# Designing a Nanobody Against a Staphylococcal GAF Domain

An arginine is the most distinctive residue of this site: a long, positively charged side chain in a helix, next to a loop rich in asparagine. The target is a GAF domain-containing protein from Staphylococcus, and the sequence shown may be only one of its domains. The binder is a nanobody, a single antibody domain that reaches its target mainly through three loops, CDR1, CDR2 and CDR3.

Target sequence: MNSVVATGYFNYQAALEEIREEEQFDFAAIALPEDDSHSAVIKWRHASGNLNNRYQLIVLRPGKGLAGLVIRTGSRMIIDDVNTVLSPNDKLSYPIVLSESLTAMVAIPLWHDNRVYGALLLGQRNGRPLPEGSEEIRINHRLGSFRDEIN

Starting binder sequence: QVQLQESGGGLVQAGGSLRLSCAVSGSLSSKAAMGWYRQAPGKQREFVASINGDGNTSYRDSVKGRFTISRDNAKNTVYLQMNSLKPEDTAVYYCNAEVLIDSEYFGFESYWGQGTQVTVSS

Predicted starting complex, target first:
């Protein structure tokens, strides 16, 4: 079962790596649904700066986890300090945060054809702060046909 | 019982190449994420490369473009082709498998090989 995004010929891994370097984050990842259905599970398809390979095993039901929430709401999620903002129960709901030891993050909806198809996650570790301007990071055509807002 | 056995390590001059192999014995989930890690003396073990069941790969920044991970499902073996080796690549290289054992609490089980030494001389 192929999604519209899955039939693209864009190198998302290379672009993700460039974005992580340009925006100065310790970790970056892209979550995408398995297909175009509203019931499709969401997986972390690409990662850069990962500490381990556990992100490849995370499978999220719609609306669940960090990526599921961003895809459902179409809104950015910005957490300046994970340990202050997220309770232990919240951290259990965000396995990517635990597996990659993130202490701060920005998650950005990836728009295509007036629908949120995915999420871009940018994270910091060891108490490093989010870079200045992180709440305003724009995709700016760096991820193929994806945009960071409806247009 | 799952066992991972590395081979292919050795001494090589800077700029040279080595190919590491990881033979998997026992019953391991086809959904396992396979990877390579390394540990230099006095340092913590660090991620090098991974490949999942769909063939998606990821690399540590310092090895990207020089190292290639691959798998041969018929031989139940994972490979790490290491090119353009540098003295800083000197380490014990470990094969690793990660398996999700509890999707509700995201519990993971890790399997490790015994390691193979790679030494890159200048």
């Amino acid at each position: 079962m192929n999604s519209v995004v899955a039939t693209g010929y864009f190198n998302y891994q290379a672009a993700l790596e460039e974005i992580r370097e340009e925006e100065q984050f310790d970790f970056a990842a892209i979550a995408l649904p398995e297909d175009d259905s509203h019931s499709a599970v969401i997986k972390w398809r690409h990662a850069s700066g990962n500490l381990n390979n556990r992100y490849q095993l995370i499978v999220l039901r719609p609306g669940k986890g960090l990526a599921g929430l961003v895809i459902r709401t179409g809104s950015r999620m910005i957490i300046d300090d994970v340990n202050t903002v997220l309770s232990p129960n919240d951290k259990l709901s965000y396995p990517i945060v635990l597996s990659e030891s993130l202490t701060a993050m920005v998650a950005i909806p990836l728009w295509h054809d007036n629908r949120v198809y995915g999420a871009l996650l940018l994270g910091q570790r060891n108490g490093r702060p989010l870079p200045e301007g992180s709440e305003e990071i724009r995709i700016n055509h760096r991820l193929g046909s994806f945009r960071d807002e409806i247009n | 019982q799952v066992q991972l056995q590395e081979s292919g390590g050795g001494l090589v001059q800077a700029g040279g190449s080595l190919r590491l192999s990881c033979a998997v014995s026992g019953s391991l989930s086809s959904k396992a994420a396979m990877g390579w890690y390394r540990q230099a003396p006095g340092k913590q073990r660090e991620f090098v490369a991974s490949i999942n069941g769909d063939g998606n790969t990821s690399y540590r920044d310092s090895v990207k473009g020089r190292f290639t991970i691959s798998r041969d499902n018929a031989k139940n073996t994972v490979y790490l082709q290491m090119n353009s080796l540098k003295p800083e690549d000197t380490a014990v290289y470990y094969c690793n498998a990660e398996v999700l054992i509890d999707s509700e609490y995201f519990g993971f089980e890790s399997y490790w090989g015994q390691g193979t030494q790679v030494t890159v001389s200048s």

Residues are numbered sequentially along each chain, not by an antibody scheme. The arginine is the target's Arg54. In the starting design, the binder's Glu98 forms a salt bridge with it, Phe108 packs against it and Ser110 hydrogen-bonds to it, all from CDR3. The neighboring target residue, Asn53, meets the binder's Ala33, Tyr37 and Ser50. At the edge of the site, the binder's Lys64 and Asp61 pair with the target's Glu17 and Arg20, opposite charges in both cases.

Structures and outcomes alike are computed: each verdict reports how a structure prediction model sees the interface, and none comes from the laboratory. Each mutant is compared with the template, the best design so far.

## 1. p.Glu98His/p.Phe108Gln/p.Ser110Leu

This mutant changes three CDR3 residues that meet the target's Arg54. In the template, Glu98 forms a salt bridge with Arg54, Phe108 packs on Arg54 and Leu57, and Ser110 hydrogen-bonds to Arg54.

After p.Glu98His/p.Phe108Gln/p.Ser110Leu, the binder is predicted to hold on to the target far more loosely than the template does. The model finds no placement it trusts, so there are no new contacts to read. Losing the negative charge opposite Arg54 probably contributes, but the three mutations cannot be separated. The template is unchanged.

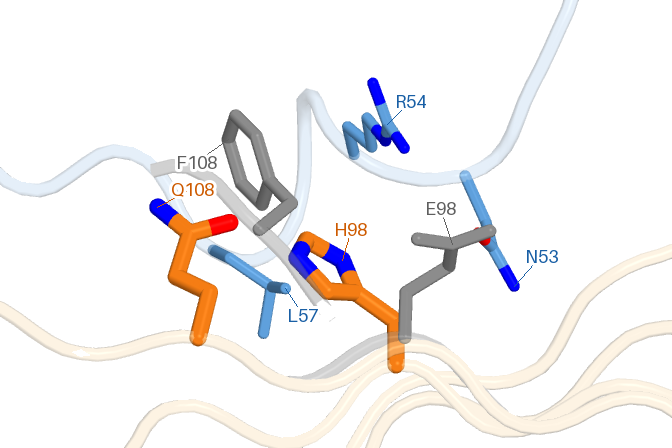
Close-up of p.Glu98His and p.Phe108Gln laid onto the earlier design's pose, with the old side chains gray, the new ones orange, and the target's Asn53, Arg54 and Leu57 blue. These views use one predicted model apiece and draw its polar contacts as dashes; the discussion ignores those that don't recur across predictions.

## 2. p.Ala33Gly

Ala33 lies in CDR1. Its backbone hydrogen-bonds to the target's Asn53, and its small side chain packs on Asn53, Gln56 and Leu57. The mutation removes that side chain.

With p.Ala33Gly, the binder is predicted to hold the target about as firmly as the template does. Gly33 keeps the backbone hydrogen bond to Asn53 but loses the packing. Alanine's methyl group is so small that its contacts probably contribute little here. The template stays as it is.

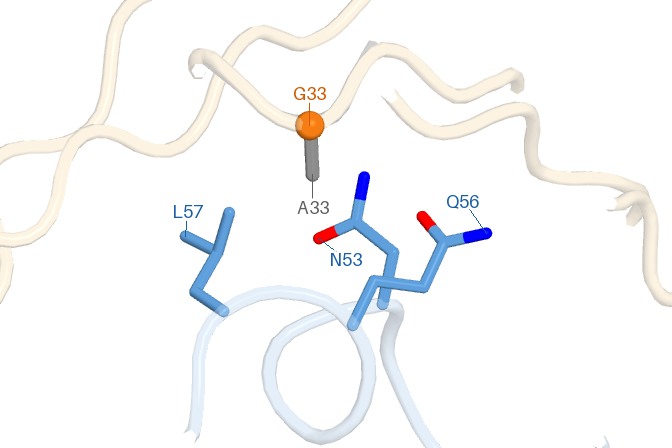
Close-up of p.Ala33Gly beside the target's Asn53, Gln56 and Leu57.

## 3. p.Ala33Ile

The same CDR1 position now receives a large, branched hydrophobic side chain. The alanine it replaces touches the target's Asn53, Gln56 and Leu57.

p.Ala33Ile vs. the template: predicted to be far weaker. The model no longer commits to a binding pose, so the fate of the old contacts is unknown. The likely reason is size, since isoleucine needs much more room than alanine. The template is retained.

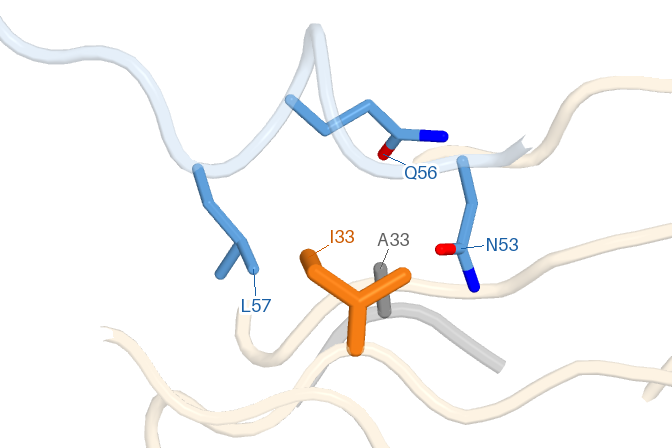
Close-up of p.Ala33Ile beside the target's Asn53, Gln56 and Leu57.

## 4. p.Ser58Leu/p.Phe108Ser/p.Ser110Asp

Ser58, in CDR2, hydrogen-bonds to the target's Asn50. In CDR3, Phe108 packs on Arg54 and Leu57, and Ser110 hydrogen-bonds to Arg54. The mutant makes position 58 hydrophobic, shrinks position 108 and places a negative charge at position 110.

After p.Ser58Leu/p.Phe108Ser/p.Ser110Asp, the binder is expected to hold on to the target far more loosely than the template does. No reliable interface emerges. An acid near Arg54 might look attractive on charge alone, yet it does not rescue this combination. Loss of the large aromatic ring at position 108 may be part of the cause, though no single mutation can be blamed. The template carries on unaltered.

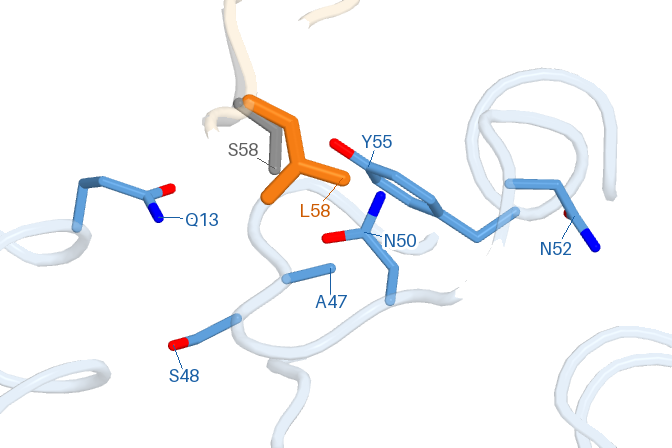
Close-up of p.Ser58Leu laid onto the earlier design's pose, near the target's Ser48, Asn50, Asn52 and Tyr55.

## 5. p.Ala33Gln

Position 33 is tested with a long polar side chain. As before, the alanine it replaces contacts Asn53, Gln56 and Leu57 of the target, and its backbone hydrogen-bonds to Asn53.

With p.Ala33Gln, the binder is predicted to hold the target far less firmly than the template does. The model offers no dependable pose. Glutamine is polar and isoleucine is not, yet both fail here; what they share is bulk, which makes size the likelier problem. Ala33 remains in the template.

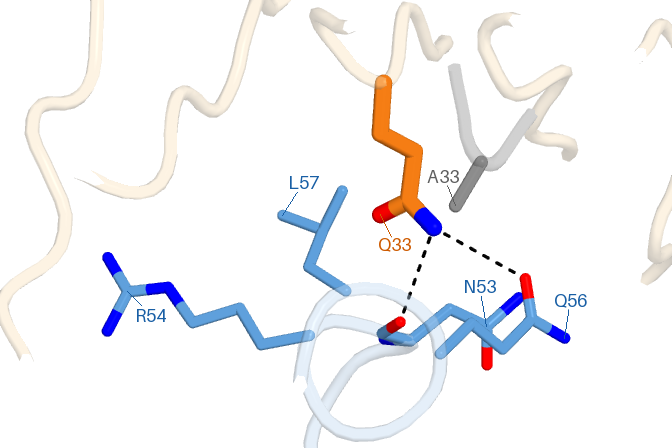
Close-up of p.Ala33Gln beside the target's Asn53, Arg54, Gln56 and Leu57.

## 6. p.Gly35Arg/p.Ile51Thr/p.Leu100Ile

In the template, Gly35 of CDR1 comes only just within reach of the target's Asn53, and Ile51 of CDR2 is similarly marginal to Gln56. Leu100 of CDR3 makes a firmer contact, packing on Leu57. The mutant introduces a large, charged side chain, a smaller polar one and a reshaped hydrophobic one, respectively.

p.Gly35Arg/p.Ile51Thr/p.Leu100Ile vs. the template: predicted to be far weaker. The modelled complex is too uncertain to yield contacts. Arginine is very much larger than glycine and may crowd the area near Asn53, but the trio does not show which mutation matters. The template does not change.

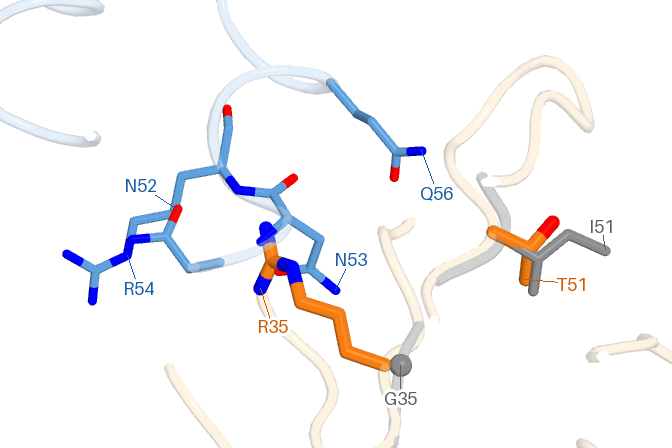
Close-up of p.Gly35Arg and p.Ile51Thr laid onto the earlier design's pose, near the target's Asn52, Asn53, Arg54 and Gln56.

## 7. p.Glu98Ile/p.Phe108Glu

This mutant takes the negative charge from position 98 and places one at position 108. The template's Glu98 packs on the target's Arg54 and forms a salt bridge with it, while Phe108 packs on Arg54 and Leu57.

After p.Glu98Ile/p.Phe108Glu, the binder is predicted to hold on to the target far more loosely than the template does. Again, the model cannot settle the binder on the site. Isoleucine has no charge to pair with Arg54, and the acid at position 108 evidently does not compensate, although the pair leaves their separate effects unknown. The template keeps both original residues.

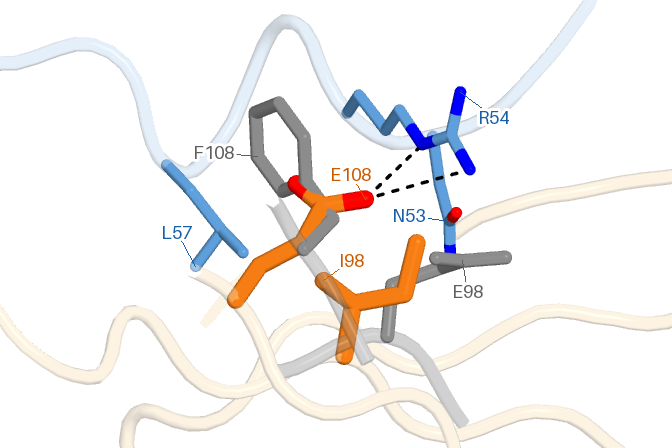
Close-up of p.Glu98Ile and p.Phe108Glu near the target's Asn53, Arg54 and Leu57.

## 8. p.Lys31Asn/p.Ser110Thr

Lys31, in CDR1, has only a marginal contact with the target's Leu57. Ser110 hydrogen-bonds to Arg54. The first mutation removes a positive charge; the second keeps the hydroxyl group and adds a methyl.

With p.Lys31Asn/p.Ser110Thr, the binder is predicted to hold the target more firmly than the template does. Asn31 still only grazes Leu57, and Thr110 sits near Arg54 without the former hydrogen bond. Elsewhere, the binder's Asn52 gains a backbone hydrogen bond to Gln56, while Leu100 loses its packing on Leu57. These mixed changes do not explain the gain, and its source cannot be assigned to either mutation. Both are carried forward in the new template.

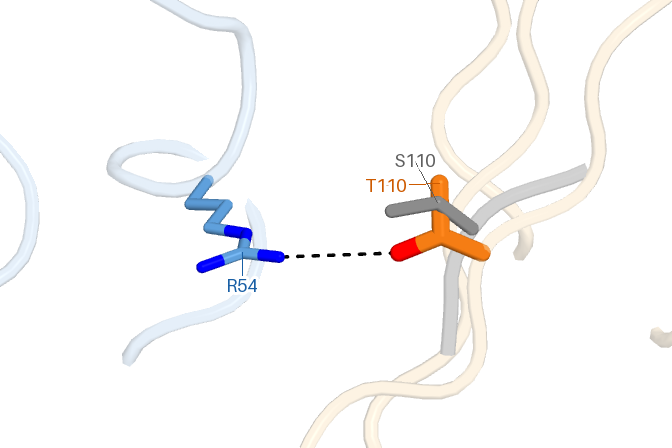
Close-up of p.Ser110Thr beside the target's Arg54.

## 9. p.Ala33Ser

Position 33 now gains a hydroxyl group with little added bulk. In the current template, Ala33 makes its backbone hydrogen bond to the target's Asn53 and packs on Asn53 and Leu57.

p.Ala33Ser vs. the template: predicted to be stronger. Ser33 keeps those contacts and adds side-chain hydrogen bonds to Asn53 and Gln56. Nearby, Tyr37 gains a hydrogen bond to Asn53, Phe47 packs on Asn53, and the backbone of Asn56 hydrogen-bonds to Gln56. In exchange, Asn52 loses its backbone bond to Gln56, and Ser58 loses one to the backbone of the target's Ala47. The likely advantage is a side chain that is both small and polar, facing two polar target residues. Ser33 joins the template.

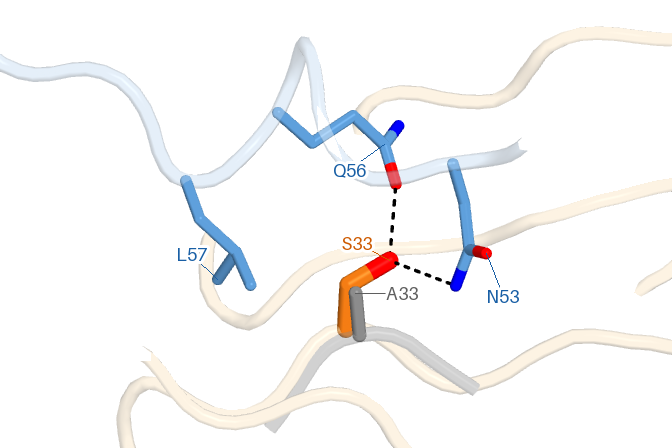
Close-up of p.Ala33Ser beside the target's Asn53, Gln56 and Leu57.

## 10. p.Asn52Leu/p.Tyr105Asn/p.Gly107Lys

The binder's Asn52, in CDR2, packs on the target's Gln56. Tyr105 and Gly107, in CDR3, have no steady contact with the target. The mutant makes position 52 hydrophobic, replaces an aromatic residue with a smaller polar one and adds a positive charge.

After p.Asn52Leu/p.Tyr105Asn/p.Gly107Lys, the binder is predicted to hold on to the target more tightly than the template does. Leu52 still packs on Gln56, and positions 105 and 107 remain out of contact. Asn56 gains a side-chain hydrogen bond to the backbone of Arg45, and Phe106 packs on Leu60, while Phe47 no longer packs on Asn50. The added hydrophobic contact between Phe106 and Leu60 may help, but the benefit belongs to the trio as far as can be told. All three mutations enter the template.

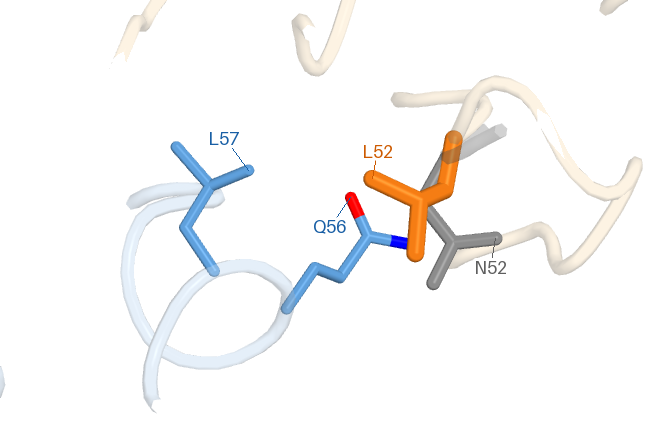
Close-up of p.Asn52Leu beside the target's Gln56 and Leu57.

## 11. p.Ser33Ala/p.Thr110Ser

This mutant restores the starting residues at two positions. In the template, Ser33 hydrogen-bonds to the target's Asn53 and Gln56 and packs on Asn53 and Leu57; Thr110 hydrogen-bonds to Arg54.

With p.Ser33Ala/p.Thr110Ser, the binder is predicted to hold the target far less firmly than the template does. Ala33 retains only its packing on Leu57, whereas Ser110 keeps the hydrogen bond to Arg54. Asn56 loses its hydrogen bonds to Arg45 and Gln56, Asn96 loses one to Asn53, and the binder's Asp61 comes close to Glu17, a like charge. The missing serine hydroxyl is a plausible contributor, but the mutations come as a pair. Ser33 and Thr110 stay in the template.

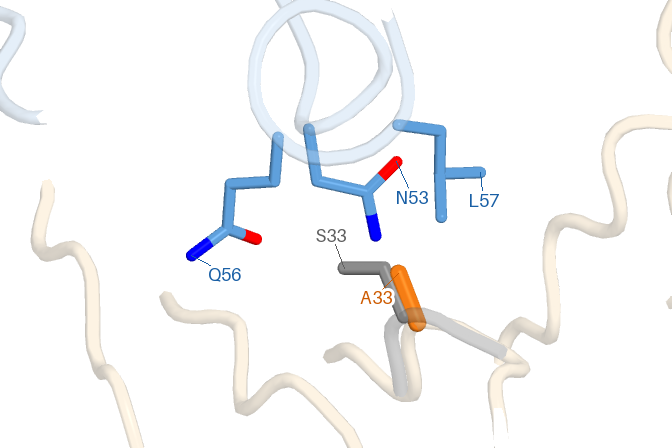
Close-up of p.Ser33Ala beside the target's Asn53, Gln56 and Leu57.

## 12. p.Leu28Ile/p.Ser103Pro

Leu28, in CDR1, and Ser103, in CDR3, make no steady contact with the target. One mutation reshapes a hydrophobic side chain; the other replaces a small polar residue with proline.

p.Leu28Ile/p.Ser103Pro vs. the template: predicted to be about equivalent. Neither new residue gains a steady target contact, which probably explains the small effect. The template is not updated.

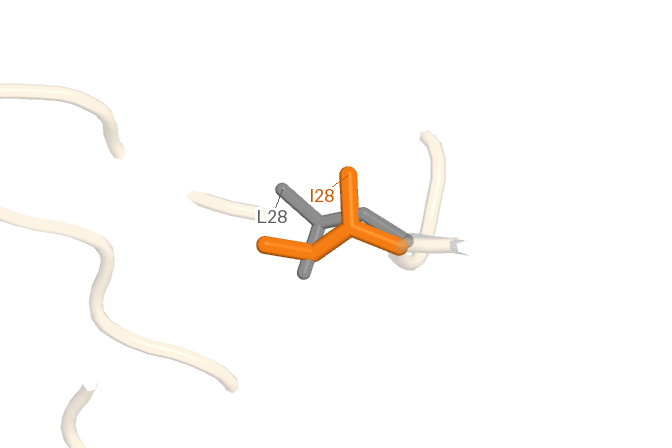
Close-up of p.Leu28Ile, with no target residue close enough to be drawn.

## 13. p.Met34Leu/p.Thr57Pro/p.Leu100Phe

All three replaced residues sit at the margin of contact: Met34 of CDR1 near the target's Asn53, Thr57 of CDR2 near Tyr55 and Gln56, and Leu100 of CDR3 near Leu57. The mutant exchanges one hydrophobic residue for another, introduces proline and enlarges position 100 with an aromatic ring.

After p.Met34Leu/p.Thr57Pro/p.Leu100Phe, the binder is predicted to hold on to the target far more loosely than the template does. The model gives no trustworthy pose, and nothing here isolates the cause. The template remains in place.

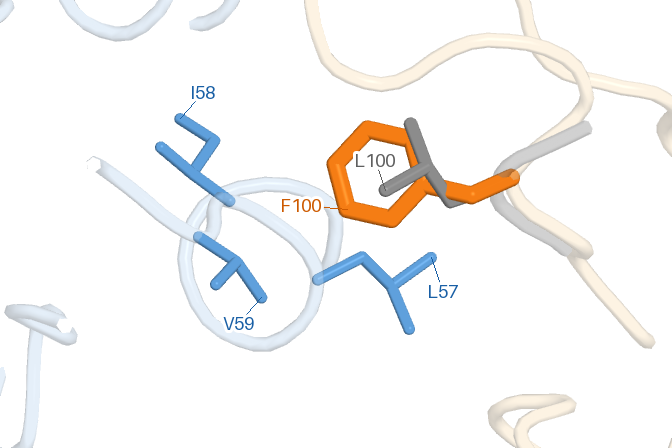
Close-up of p.Leu100Phe near the target's Leu57, Ile58 and Val59.

## 14. p.Ser103Pro

Here the CDR3 proline mutation appears alone. Ser103 has no steady contact with the target in the template.

With p.Ser103Pro, the binder is predicted to hold the target about as firmly as the template does. Pro103 also stays clear of the target, so a small effect is unsurprising. Ser103 is kept.

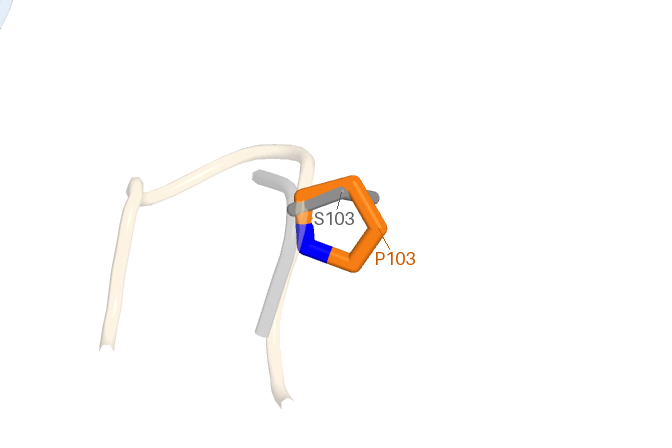
Close-up of p.Ser103Pro, with no target residue close enough to be drawn.

## 15. p.Val99Thr

Val99, in CDR3, lies at the edge of contact with the target's Leu57. Threonine is similar in size but carries a hydroxyl group.

p.Val99Thr vs. the template: predicted to be weaker. Thr99 still just reaches Leu57, but the backbone of Ser33 loses its hydrogen bond to Asn53. A polar group may suit the neighborhood of hydrophobic Leu57 less well than valine does. Val99 is retained.

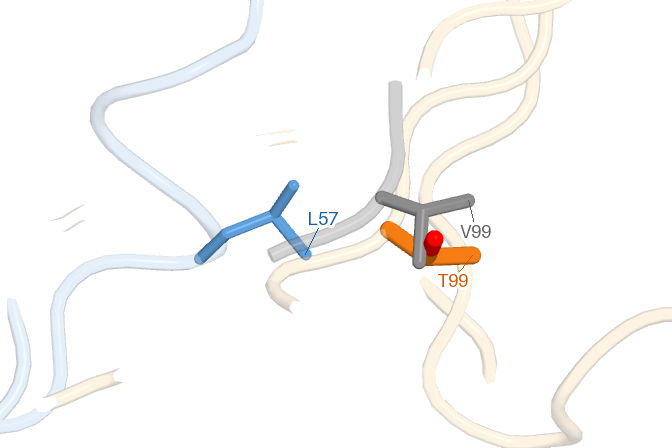
Close-up of p.Val99Thr beside the target's Leu57.

## The final design

The best design overall is the template that emerges from p.Asn52Leu/p.Tyr105Asn/p.Gly107Lys. It also carries p.Lys31Asn, p.Ala33Ser and p.Ser110Thr, and it is predicted to bind far more strongly than the starting design.

Final binder sequence: QVQLQESGGGLVQAGGSLRLSCAVSGSLSSNASMGWYRQAPGKQREFVASILGDGNTSYRDSVKGRFTISRDNAKNTVYLQMNSLKPEDTAVYYCNAEVLIDSENFKFETYWGQGTQVTVSS

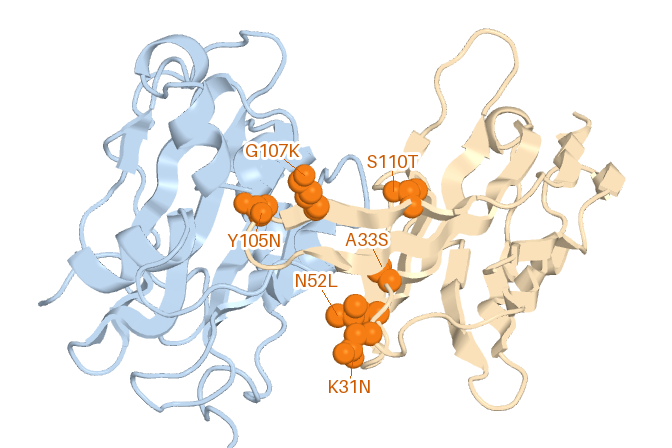
The whole final complex, with the target pale blue, the binder pale orange, and the side chains that differ from the start shown as orange spheres.

## What this target wants from a binder

The predictions favor a small side chain at position 33, ideally one that can hydrogen-bond to the target's Asn53 and Gln56. Serine is preferred, alanine and glycine are about equal, and the bulky isoleucine and glutamine are best avoided.

Around Arg54, they favor keeping Glu98 for its opposite charge and Phe108 for its packing, which also reaches Leu57. Every mutant that alters either residue fares far worse, though always in combination. Threonine at position 110 belongs to the best design, but its own contribution is unproven. Valine is favored over threonine at position 99. Changes to Leu100 occur only in failed combinations, so caution is sensible there.

In CDR2, Leu52 packs on Gln56, but its benefit is not separated from that of its partners. Ser50 and Asn56 offer polar contacts to Gln56, and Ser58 to Asn50 and Tyr55. Phe106 supplies a hydrophobic contact to Leu60 and Pro95. In the framework, Tyr37 and Phe47 meet the asparagine-rich loop, while Lys64 and Asp61 match the charges of Glu17 and Arg20; none of these four is varied, so keeping them is a reasonable inference rather than a tested lesson. Position 103, away from the interface, tolerates proline but gains nothing from it.